# Mutating a Nanobody Against a Methylamine Utilization Protein

The target is the methylamine utilization protein from Gammaproteobacteria. Residues are numbered sequentially along each chain.

Target sequence: MLSKKSVVAGLVMMFVLTNASAADHTIMQNSKSFKLAGSQIEEMTIKAGDTIHFKNEDPFFHNIFSLSDLKTFDLGSYPAGESKAVVFDAAGEVEVECAIHPQMYLLLTVE

Starting nanobody sequence: DVQLVESGGGLVQPGGSLRLSCAASESSVPLGSVAWYRQGPGEQRELVAVISRGGITKYADSVKGRFTISRDNAKNMVYLLMSNLRPEDTAVYYCNRYRGTPWGQGTQVTVSS

Predicted structure:
Amino acid sequence: MLSKKSVVAGLVMMFVLTNASAADHTIMQNSKSFKLAGSQIEEMTIKAGDTIHFKNEDPFFHNIFSLSDLKTFDLGSYPAGESKAVVFDAAGEVEVECAIHPQMYLLLTVE
Amino acid sequence: DVQLVESGGGLVQPGGSLRLSCAASESSVPLGSVAWYRQGPGEQRELVAVISRGGITKYADSVKGRFTISRDNAKNMVYLLMSNLRPEDTAVYYCNRYRGTPWGQGTQVTVSS
């Protein structure tokens, strides 16, 4: 009578539950420009689910709006020091503009 | 900050076509998003069409399929091509930057036989 005690070498399948964290980005509205980390930009790439905080760093009102079908919004006018946040959930392109200062333009690529 | 001027209005017969122009006077600043509006006699001003800086277009339901908004960024111009015009399209037409002020004088479009 052979009693084999099976040692179950448990293969630990590490189910790596990676929580894909949505990132927060800050874009400054300064000198009638969109700036990322102090540099003027007109294009930026983000991941779907990311949030952009648009902070007014000028001594006058700014706005942000988009006519893009992927994300249509107009967040009104806001004074110096205020921020507005937008979540970009869908992959594609979104144009962001300031209704007050037409030279301000940002093309977002959402991946 | 940008002065816009409407032109190209006139008298046209029903079923005809007309192209309106919207020009920035003496500015090198990009126009941004530009919209056409119209105001008929005794009516409120209504949005007709809008075009974004990148060329995204949106139209009022009353003009879809008949009107085409376009832009030439090199010339800092926005256009409204109106086709299959009807008497109900009779109005003063205004262009303005999205949320812009003040309003220009507009250009009269009259559709009549």
């Amino acid at each position: 009578m052979l009693s084999k005690k099976s040692v179950v070498a448990g293969l630990v399948m590490m189910f790596v539950l990676t929580n894909a964290s949505a990132a927060d980005h800050t874009i400054m509205q300064n000198s009638k420009s969109f700036k990322l980390a102090g540099s003027q930009i007109e294009e930026m790439t983000i991941k779907a689910g990311d949030t952009i905080h648009f902070k007014n760093e000028d001594p006058f009102f700014h706005n942000i709006f988009s006519l893009s079908d992927l994300k249509t919004f107009d967040l009104g006018s806001y004074p110096a020091g205020e921020s507005k946040a937008v979540v970009f959930d869908a992959a594609g392109e979104v144009e962001v503009e300031c209704a007050i200062h037409p030279q301000m333009y940002l093309l977002l690529t959402v991946e | 900050d940008v002065q816009l001027v409407e032109s190209g209005g006139g008298l046209v017969q029903p079923g005809g076509s007309l192209r309106l122009s919207c020009a920035a006077s003496e500015s090198s600043v990009p126009l941004g998003s530009v919209a056409w509006y119209r105001q008929g006699p005794g009516e409120q001003r209504e949005l007709v069409a809008v075009i974004s800086r990148g060329g995204i277009t949106k139209y009022a339901d009353s003009v879809k399929g008949r009107f085409t908004i376009s832009r030439d960024n090199a010339k800092n111009m926005v256009y409204l091509l109106m086709s299959n015009l009807r008497p109900e399209d009779t109005a003063v037409y205004y262009c303005n930057r999205y949320r812009g002020t003040p309003w220009g004088q507009g250009t009269q479009v009259t559709v009549s036989s």

Every structure and every effect on binding described here was computed, not measured.

## 1. V29Y, S33L and R97F

With V29Y, S33L and R97F, the predicted hold of the binder on the target loosened, and the working design stayed as it was. Positions 29 and 33 lie in CDR1, and position 97 lies in CDR3. S33 had rested on the target's F65 and hydrogen-bonded to the target's E97 through both its backbone and its side chain. L33 touched the target's F65, L67 and A99 but made neither bond. F97 kept R97's contact with the target's P102 and lost its side chain's hydrogen bond to the backbone of the target's A99. Y29 gained a contact with P102. A likely reason for the decline is that leucine, being nonpolar, could not replace serine's hydrogen bond to a glutamate.

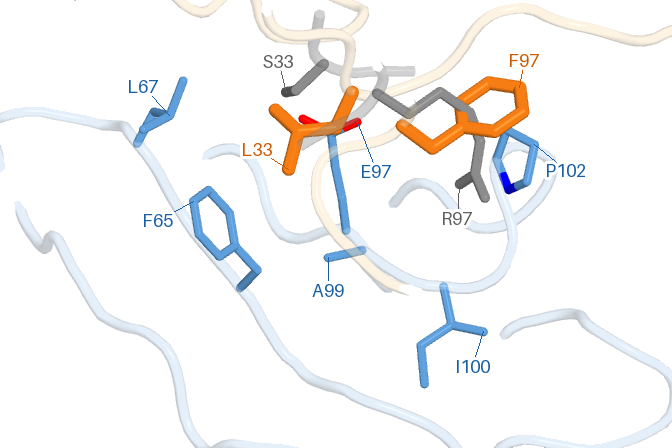
Close-up of S33L and R97F near the target's F65, L67, E97, A99, I100 and P102, with the old side chains in gray, the new ones in orange and the target's residues in blue. Dashes in these pictures mark polar contacts in a single prediction; only those that persist from model to model count as bonds in the text.

## 2. Y98F and R99Y

Predicted binding after Y98F and R99Y was about the same, so the working design was kept. Both residues belong to CDR3. Y98 had lain against the target's F65 and hydrogen-bonded to the target's D74. F98 gave up that bond, stayed on F65 and added a contact with the target's L67. R99 had formed a salt bridge with D74 and touched the target's A99. Y99 kept both neighbors, with a hydrogen bond to D74 in place of the salt bridge. Tyrosine is uncharged but still polar, which may be why it could stand in for arginine here.

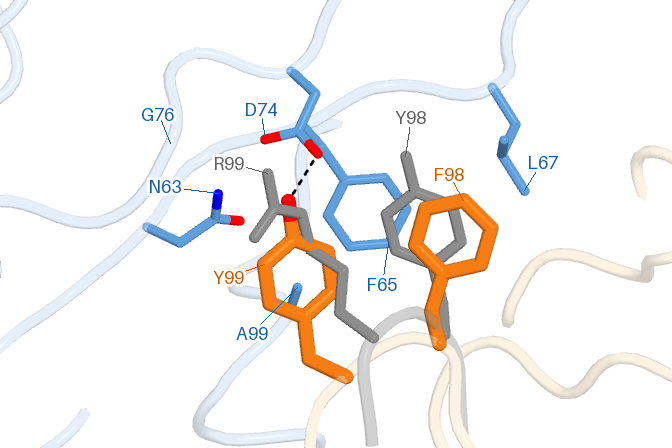
Close-up of Y98F and R99Y near the target's F65, L67, D74 and A99, with N63 and G76 also drawn.

## 3. G54S, I56L and Y98F

The third mutant combined G54S, I56L and Y98F, and the consequence for predicted binding was a plain worsening; the working design did not change. Positions 54 and 56 are in CDR2. S54 kept the backbone hydrogen bond that G54 had made to the target's E95 and added one from its side chain. I56 had rested on the target's L67, S68 and E95, whereas L56 made only slight contact with L67, S68 and D69. F98 again exchanged the bond to the target's D74 for contact with L67. The weaker contact at position 56 may have contributed, but the mutant does not separate its three mutations.

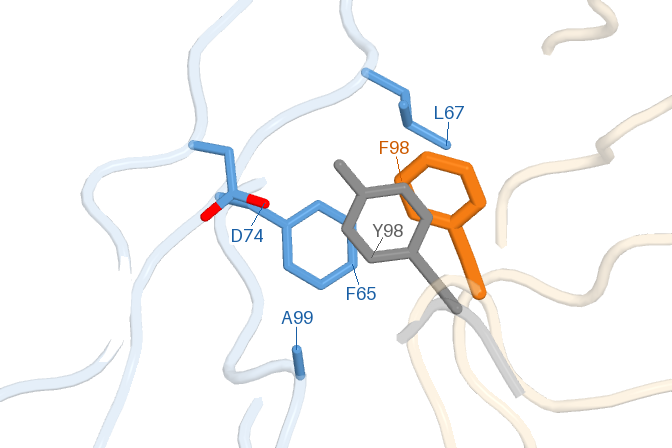
Close-up of Y98F near the target's F65, L67, D74 and A99.

## 4. S33M, V50L, R97Y and Y98W

The binder bearing S33M, V50L, R97Y and Y98W was predicted to engage the target less tightly than the working design did, and it was set aside. M33 kept the backbone hydrogen bond to the target's E97 but lost the one from serine's side chain, while touching the target's F65 and L67. In CDR2, L50 sat on L67 just as V50 had. Y97 held the contact with the target's P102 without R97's bond to the backbone of A99. W98 kept the hydrogen bond to the target's D74 and the contact with F65, and it also reached L67, so the contacts at position 98 do not explain the decline. Methionine's inability to replace serine's side-chain bond is one possible reason.

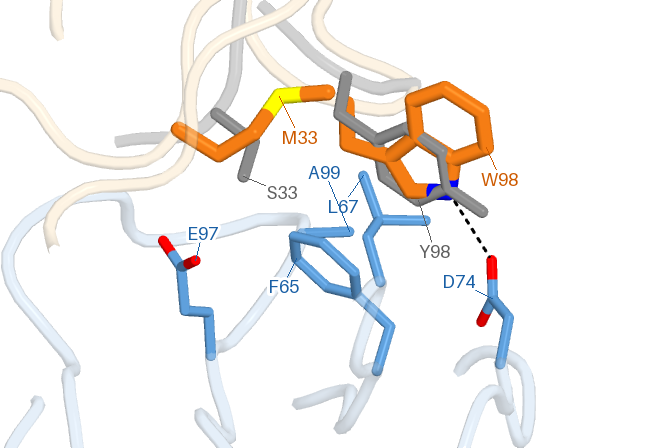
Close-up of S33M and Y98W near the target's F65, L67, D74, E97 and A99.

## 5. I56V, Y98N and R99H

With I56V, Y98N and R99H, the predicted hold of the binder on the target loosened greatly, and the working design was retained. V56 made only light contact with the target's L67 and E95. N98 preserved the hydrogen bond to the target's D74 and touched A99, but it no longer covered F65. H99 also touched A99 and lost the salt bridge that R99 had made with D74. Asparagine is small and polar, so it was probably a poor substitute for tyrosine's ring against the aromatic F65. How much of the loss belongs to each mutation is unknown.

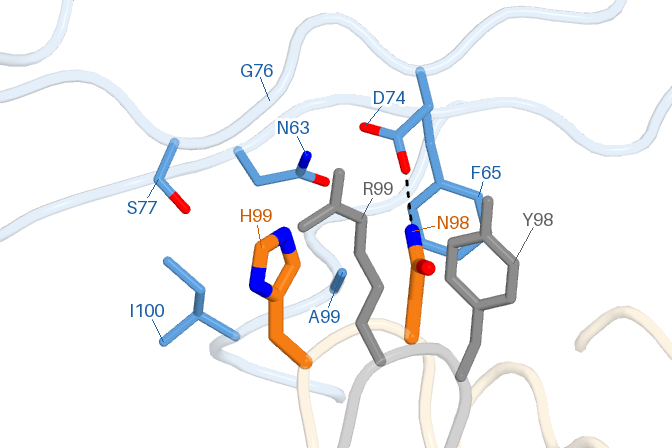
Close-up of Y98N and R99H near the target's F65, D74, A99 and I100, with N63, G76 and S77 also drawn.

## 6. L31E, Y98F and R99D

Predicted binding after L31E, Y98F and R99D was weaker, and the working design carried on unaltered. L31, in CDR1, had made only marginal contact with the target's P102. E31 settled against P102 and Q103, and its side chain hydrogen-bonded to the backbone of Q103. F98 stayed on the target's F65 but lost the bond to D74. D99 turned up beside P102, without R99's contacts with D74 and A99. An aspartate cannot form a salt bridge with another acidic residue, which may have outweighed the new contacts of E31.

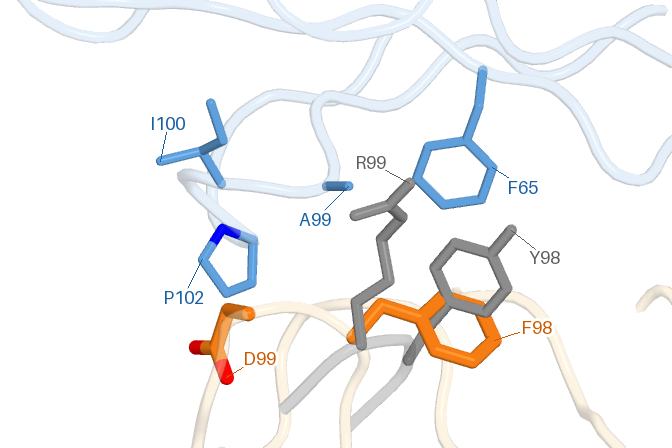
Close-up of Y98F and R99D near the target's F65, A99, I100 and P102, with the old binder laid onto the new pose.

## 7. G54L, I56V and R97W

The seventh mutant carried G54L, I56V and R97W, and the consequence for predicted binding was a plain improvement; all three mutations entered the working design. L54 kept the backbone hydrogen bond to the target's E95 and laid a new side chain against E95 and L107. V56 made lighter contact than I56 had, touching the target's L67 and E95 only slightly. W97 stayed on the target's P102 but gave up R97's bond to the backbone of A99. Nearby, Y98 gained contact with L67 and lost its hydrogen bond to D74. The likeliest contribution visible in the contacts is leucine's nonpolar side chain meeting L107, though the three mutations were not tested apart.

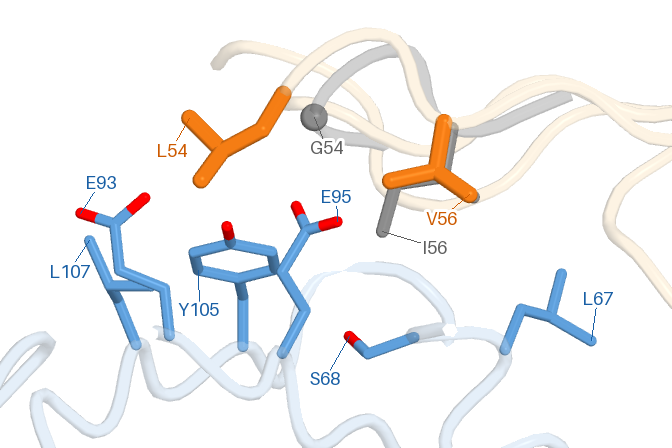
Close-up of G54L and I56V near the target's L67, S68, E93, E95, Y105 and L107.

## 8. S33W, L54R and R99N

The binder bearing S33W, L54R and R99N was predicted to engage the target far less tightly than the working design did, so none of the three was adopted. W33 touched the target's F65, E97, A99 and P102 and kept the backbone bond to E97, but not serine's side-chain bond. R54 kept L54's contacts and added a salt bridge with the target's E93. N99 had no steady contact, where R99 had bridged to D74 and touched A99. Y98 moved off F65 and L67 and onto A99. The loss of that aromatic contact probably mattered, and the new salt bridge evidently did not make up for the losses.

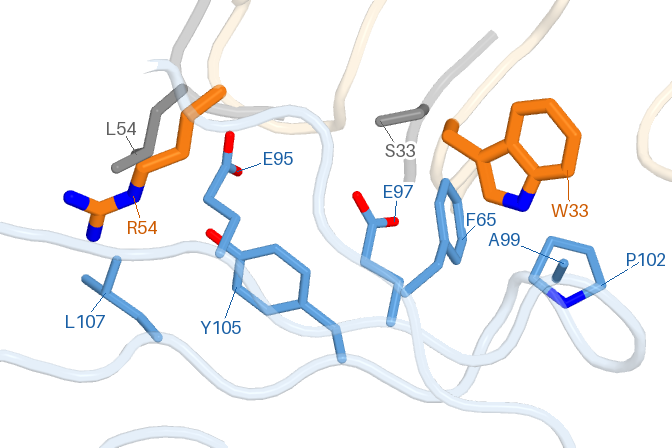
Close-up of S33W and L54R near the target's F65, E95, E97, A99, P102, Y105 and L107.

## 9. L54Y, K58L and W97R

With L54Y, K58L and W97R, the predicted hold of the binder on the target loosened greatly, and the working design stood. Y54 hydrogen-bonded to the target's E93, rested on E93 and E95 and kept its backbone bond to E95, but it left L107. K58, in CDR2, had formed a salt bridge with the target's D69 and lain against L67; L58 made only faint contact with L67. R97 stayed on the target's P102, as W97 had. Leucine carries no charge to pair with D69, a plausible part of the loss.

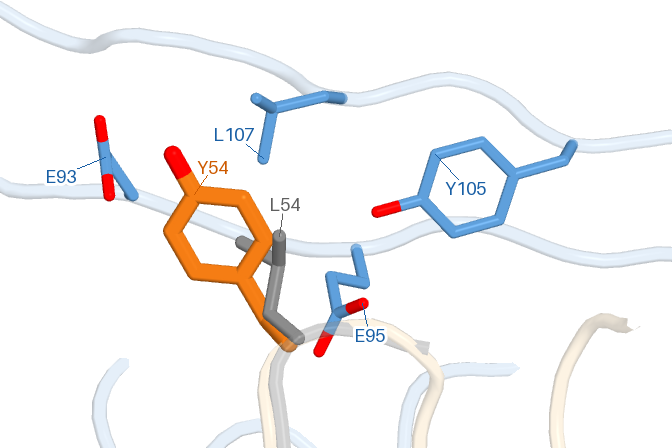
Close-up of L54Y near the target's E93, E95, Y105 and L107.

## 10. G32Y, S33G and K58Q

Predicted binding after G32Y, S33G and K58Q was weaker, and the working design was left as it was. G32, in CDR1, had made only slight contact with the target's E97 and P102, while Y32 rested on Q103 and Y105. G33 kept the backbone bond to E97 but lost S33's side-chain bond and its contact with F65. Q58 lost the salt bridge with the target's D69 and only grazed L67 and T72. L54 shifted from L107 to E93. Glycine has no side chain to bond with E97, and glutamine has no charge to offer D69; either could have contributed.

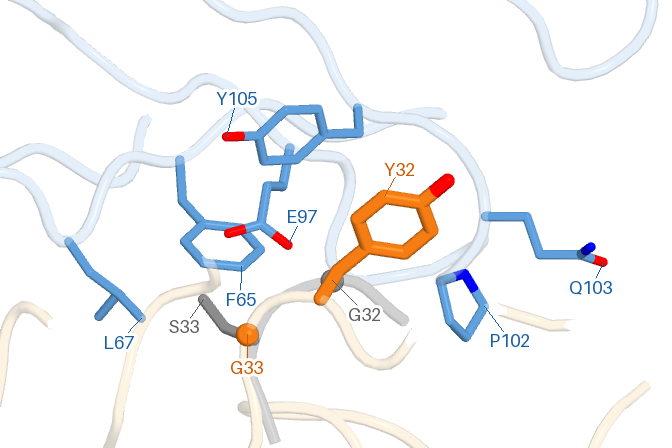
Close-up of G32Y and S33G near the target's F65, L67, E97, P102, Q103 and Y105.

## 11. G32Y and R99L

The eleventh mutant paired G32Y with R99L, and the consequence for predicted binding was a plain improvement; both mutations joined the working design. Y32 again lay against the target's Q103 and Y105. L99 kept the contact with the target's A99 but gave up R99's salt bridge with D74. W97 also reached Q103, and L54 exchanged L107 for E93. An aromatic side chain where glycine had none probably added useful contact, enough to offset the lost salt bridge, although the pair was not separated.

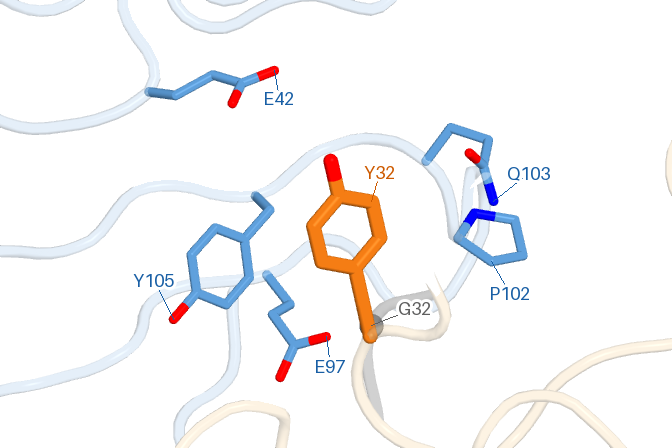
Close-up of G32Y near the target's E42, E97, P102, Q103 and Y105.

## 12. R53K and L54Y

The binder bearing R53K and L54Y was predicted to engage the target less tightly than the working design did, and neither mutation was kept. Both positions are in CDR2. R53 had touched the target's Y105 and hydrogen-bonded to E95 through its backbone; K53 kept only the first of these. Y54 held L54's contacts with the target's E93 and E95, including the backbone bond, and added L107. W97 lost its contact with Q103. Since position 54 lost nothing, the missing bond at position 53 is the more visible candidate, but this is only an inference.

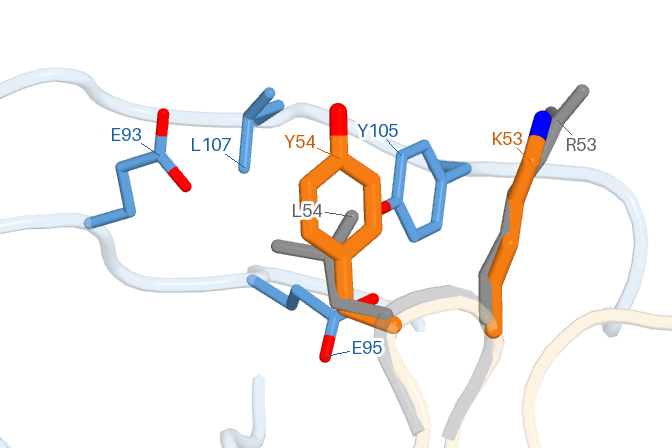
Close-up of R53K and L54Y near the target's E93, E95, Y105 and L107.

## 13. S52K, L54K and W97I

With S52K, L54K and W97I, the predicted hold of the binder on the target loosened greatly, and the working design went forward unchanged. In that design, S52 hydrogen-bonded to the target's E95, L54 rested on E93 and E95, and W97 lay against P102 and Q103. The model did not place this mutant reliably on the target, so its new contacts cannot be read. Two lysines near acidic residues might look promising on charge alone, yet the prediction did not bear that out, and the contacts cannot say why.

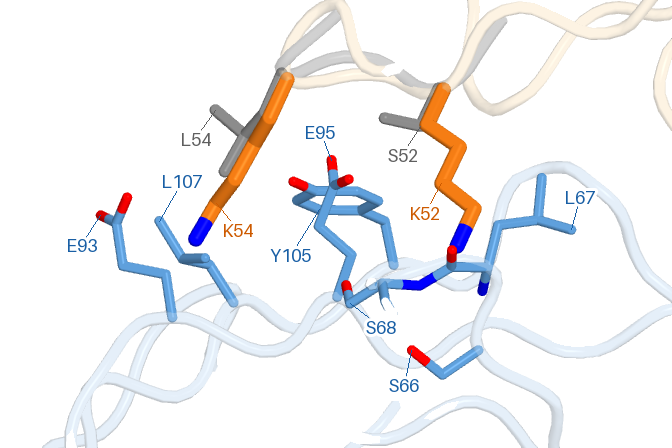
Close-up of S52K and L54K near the target's L67, E93, E95, Y105 and L107, with S66 and S68 also drawn and the mutant laid onto the earlier design's pose.

## 14. V29T, P30V, S52T and G100L

Predicted binding after V29T, P30V, S52T and G100L was stronger, and all four mutations were carried forward. In CDR1, V29 and P30 had only brushed the target's Q103, and T29 and V30 made no steady contact. T52 kept the hydrogen bond to the target's E95 and added contact with L67. In CDR3, G100 had scarcely met A99, whereas L100 rested on the target's I100 and P102. K58 lost its contact with L67, and W97 lost Q103. Leucine's nonpolar bulk beside I100 and P102 is a reasonable source of the gain, but the four mutations came together.

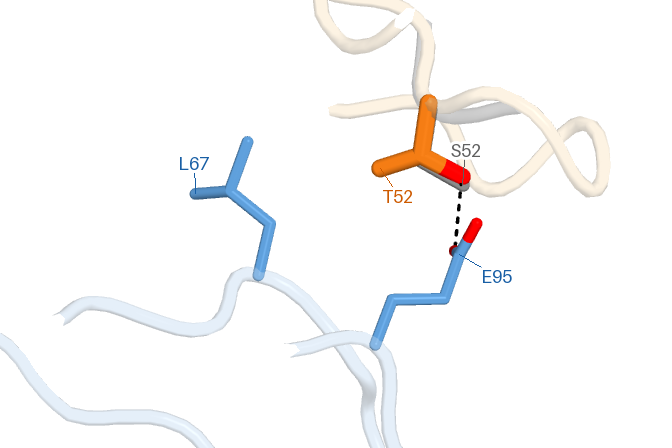
Close-up of S52T near the target's L67 and E95.

## 15. Y32F and Y98H

The fifteenth mutant carried Y32F and Y98H, and the consequence for predicted binding was a severe worsening; the working design was not altered. F32 kept Y32's contacts with the target's Q103 and Y105. Y98 had rested on F65 and L67, while H98 stayed on F65 but exchanged L67 for A99. Histidine is more polar than tyrosine and probably suited this greasy patch less well. The contacts show no loss at position 32, though that does not clear Y32F of blame.

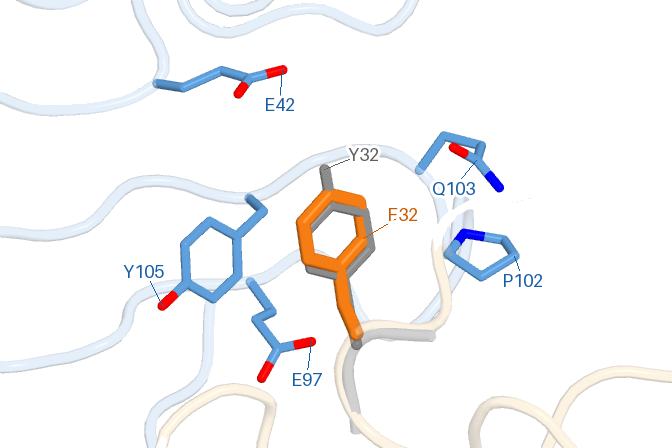
Close-up of Y32F near the target's E42, E97, P102, Q103 and Y105.

## 16. Y32L, L54Y and Y98S

The binder bearing Y32L, L54Y and Y98S was predicted to engage the target far less tightly than the working design did, and it was rejected. The whole binder shifted on the target, so the changes were not purely local. L32 left Q103 and Y105 for the target's F65, A99 and P102. Y54 touched Y105 but lost L54's contacts with E93 and E95, including the backbone bond. S98 hydrogen-bonded to D74 and abandoned F65 and L67. Serine is too small to replace tyrosine's ring, which may have helped unsettle the arrangement.

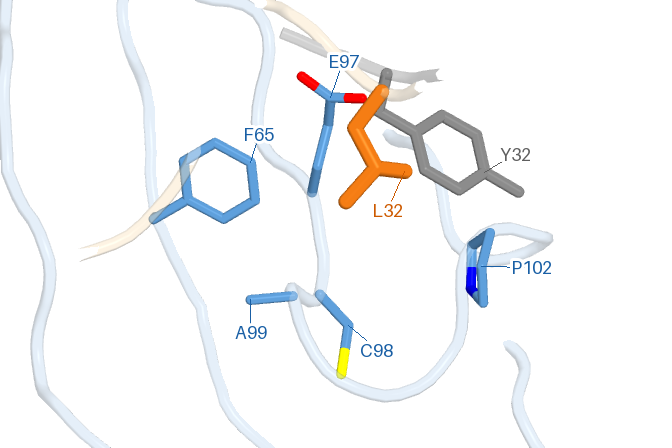
Close-up of Y32L near the target's F65, E97, C98, A99 and P102, with the old binder laid onto the new pose.

## The Final Design

The best design overall was the mutant from section 14. It differed from the start by V29T, P30V, G32Y, S52T, G54L, I56V, R97W, R99L and G100L, and its predicted binding was far stronger than the starting nanobody's.

Final nanobody sequence: DVQLVESGGGLVQPGGSLRLSCAASESSTVLYSVAWYRQGPGEQRELVAVITRLGVTKYADSVKGRFTISRDNAKNMVYLLMSNLRPEDTAVYYCNWYLLTPWGQGTQVTVSS

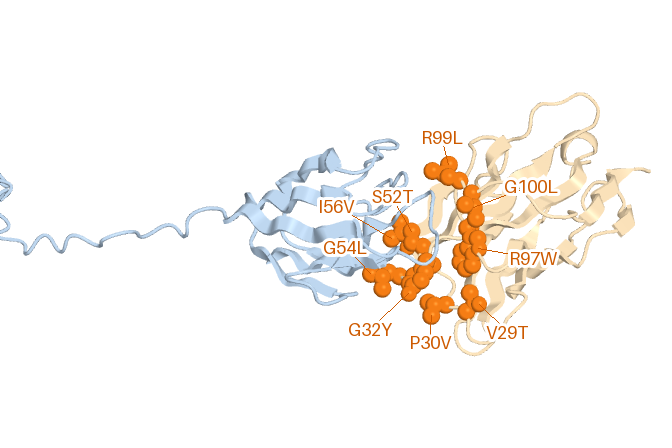
The whole final complex, with the target in pale blue, the binder in pale orange and the side chains that differ from the start shown as orange spheres.

## What This Target Wants From a Binder

The predictions favor a binder that covers the target's nonpolar patches and keeps a few well-placed polar contacts with its acidic residues. Position 98 calls for a large aromatic side chain on F65 and L67. Asparagine, histidine and serine there all appeared in much weaker mutants, while phenylalanine ranged from neutral to worse in company. Position 33 favors serine, which bonds to E97; leucine, methionine, tryptophan and glycine all came with losses.

In CDR2, leucine is favored at position 54, where serine, tyrosine, arginine and lysine never accompanied a gain. Lysine at 58 pairs with D69, and both uncharged replacements came with losses. Threonine at 52 and arginine at 53 also appear in the best design, each with a hydrogen bond to E95.

Tyrosine at 32, tryptophan at 97 and leucine at 99 and 100 supply further contact around A99, I100, P102, Q103 and Y105. Their separate shares remain uncertain, because each arrived with other mutations.

The main thing to avoid is adding charge simply because the target is acidic: arginine or lysine at 54 came with large predicted losses, and the salt bridge from position 99 proved dispensable. Small or strongly polar side chains at position 98 are the other clear risk.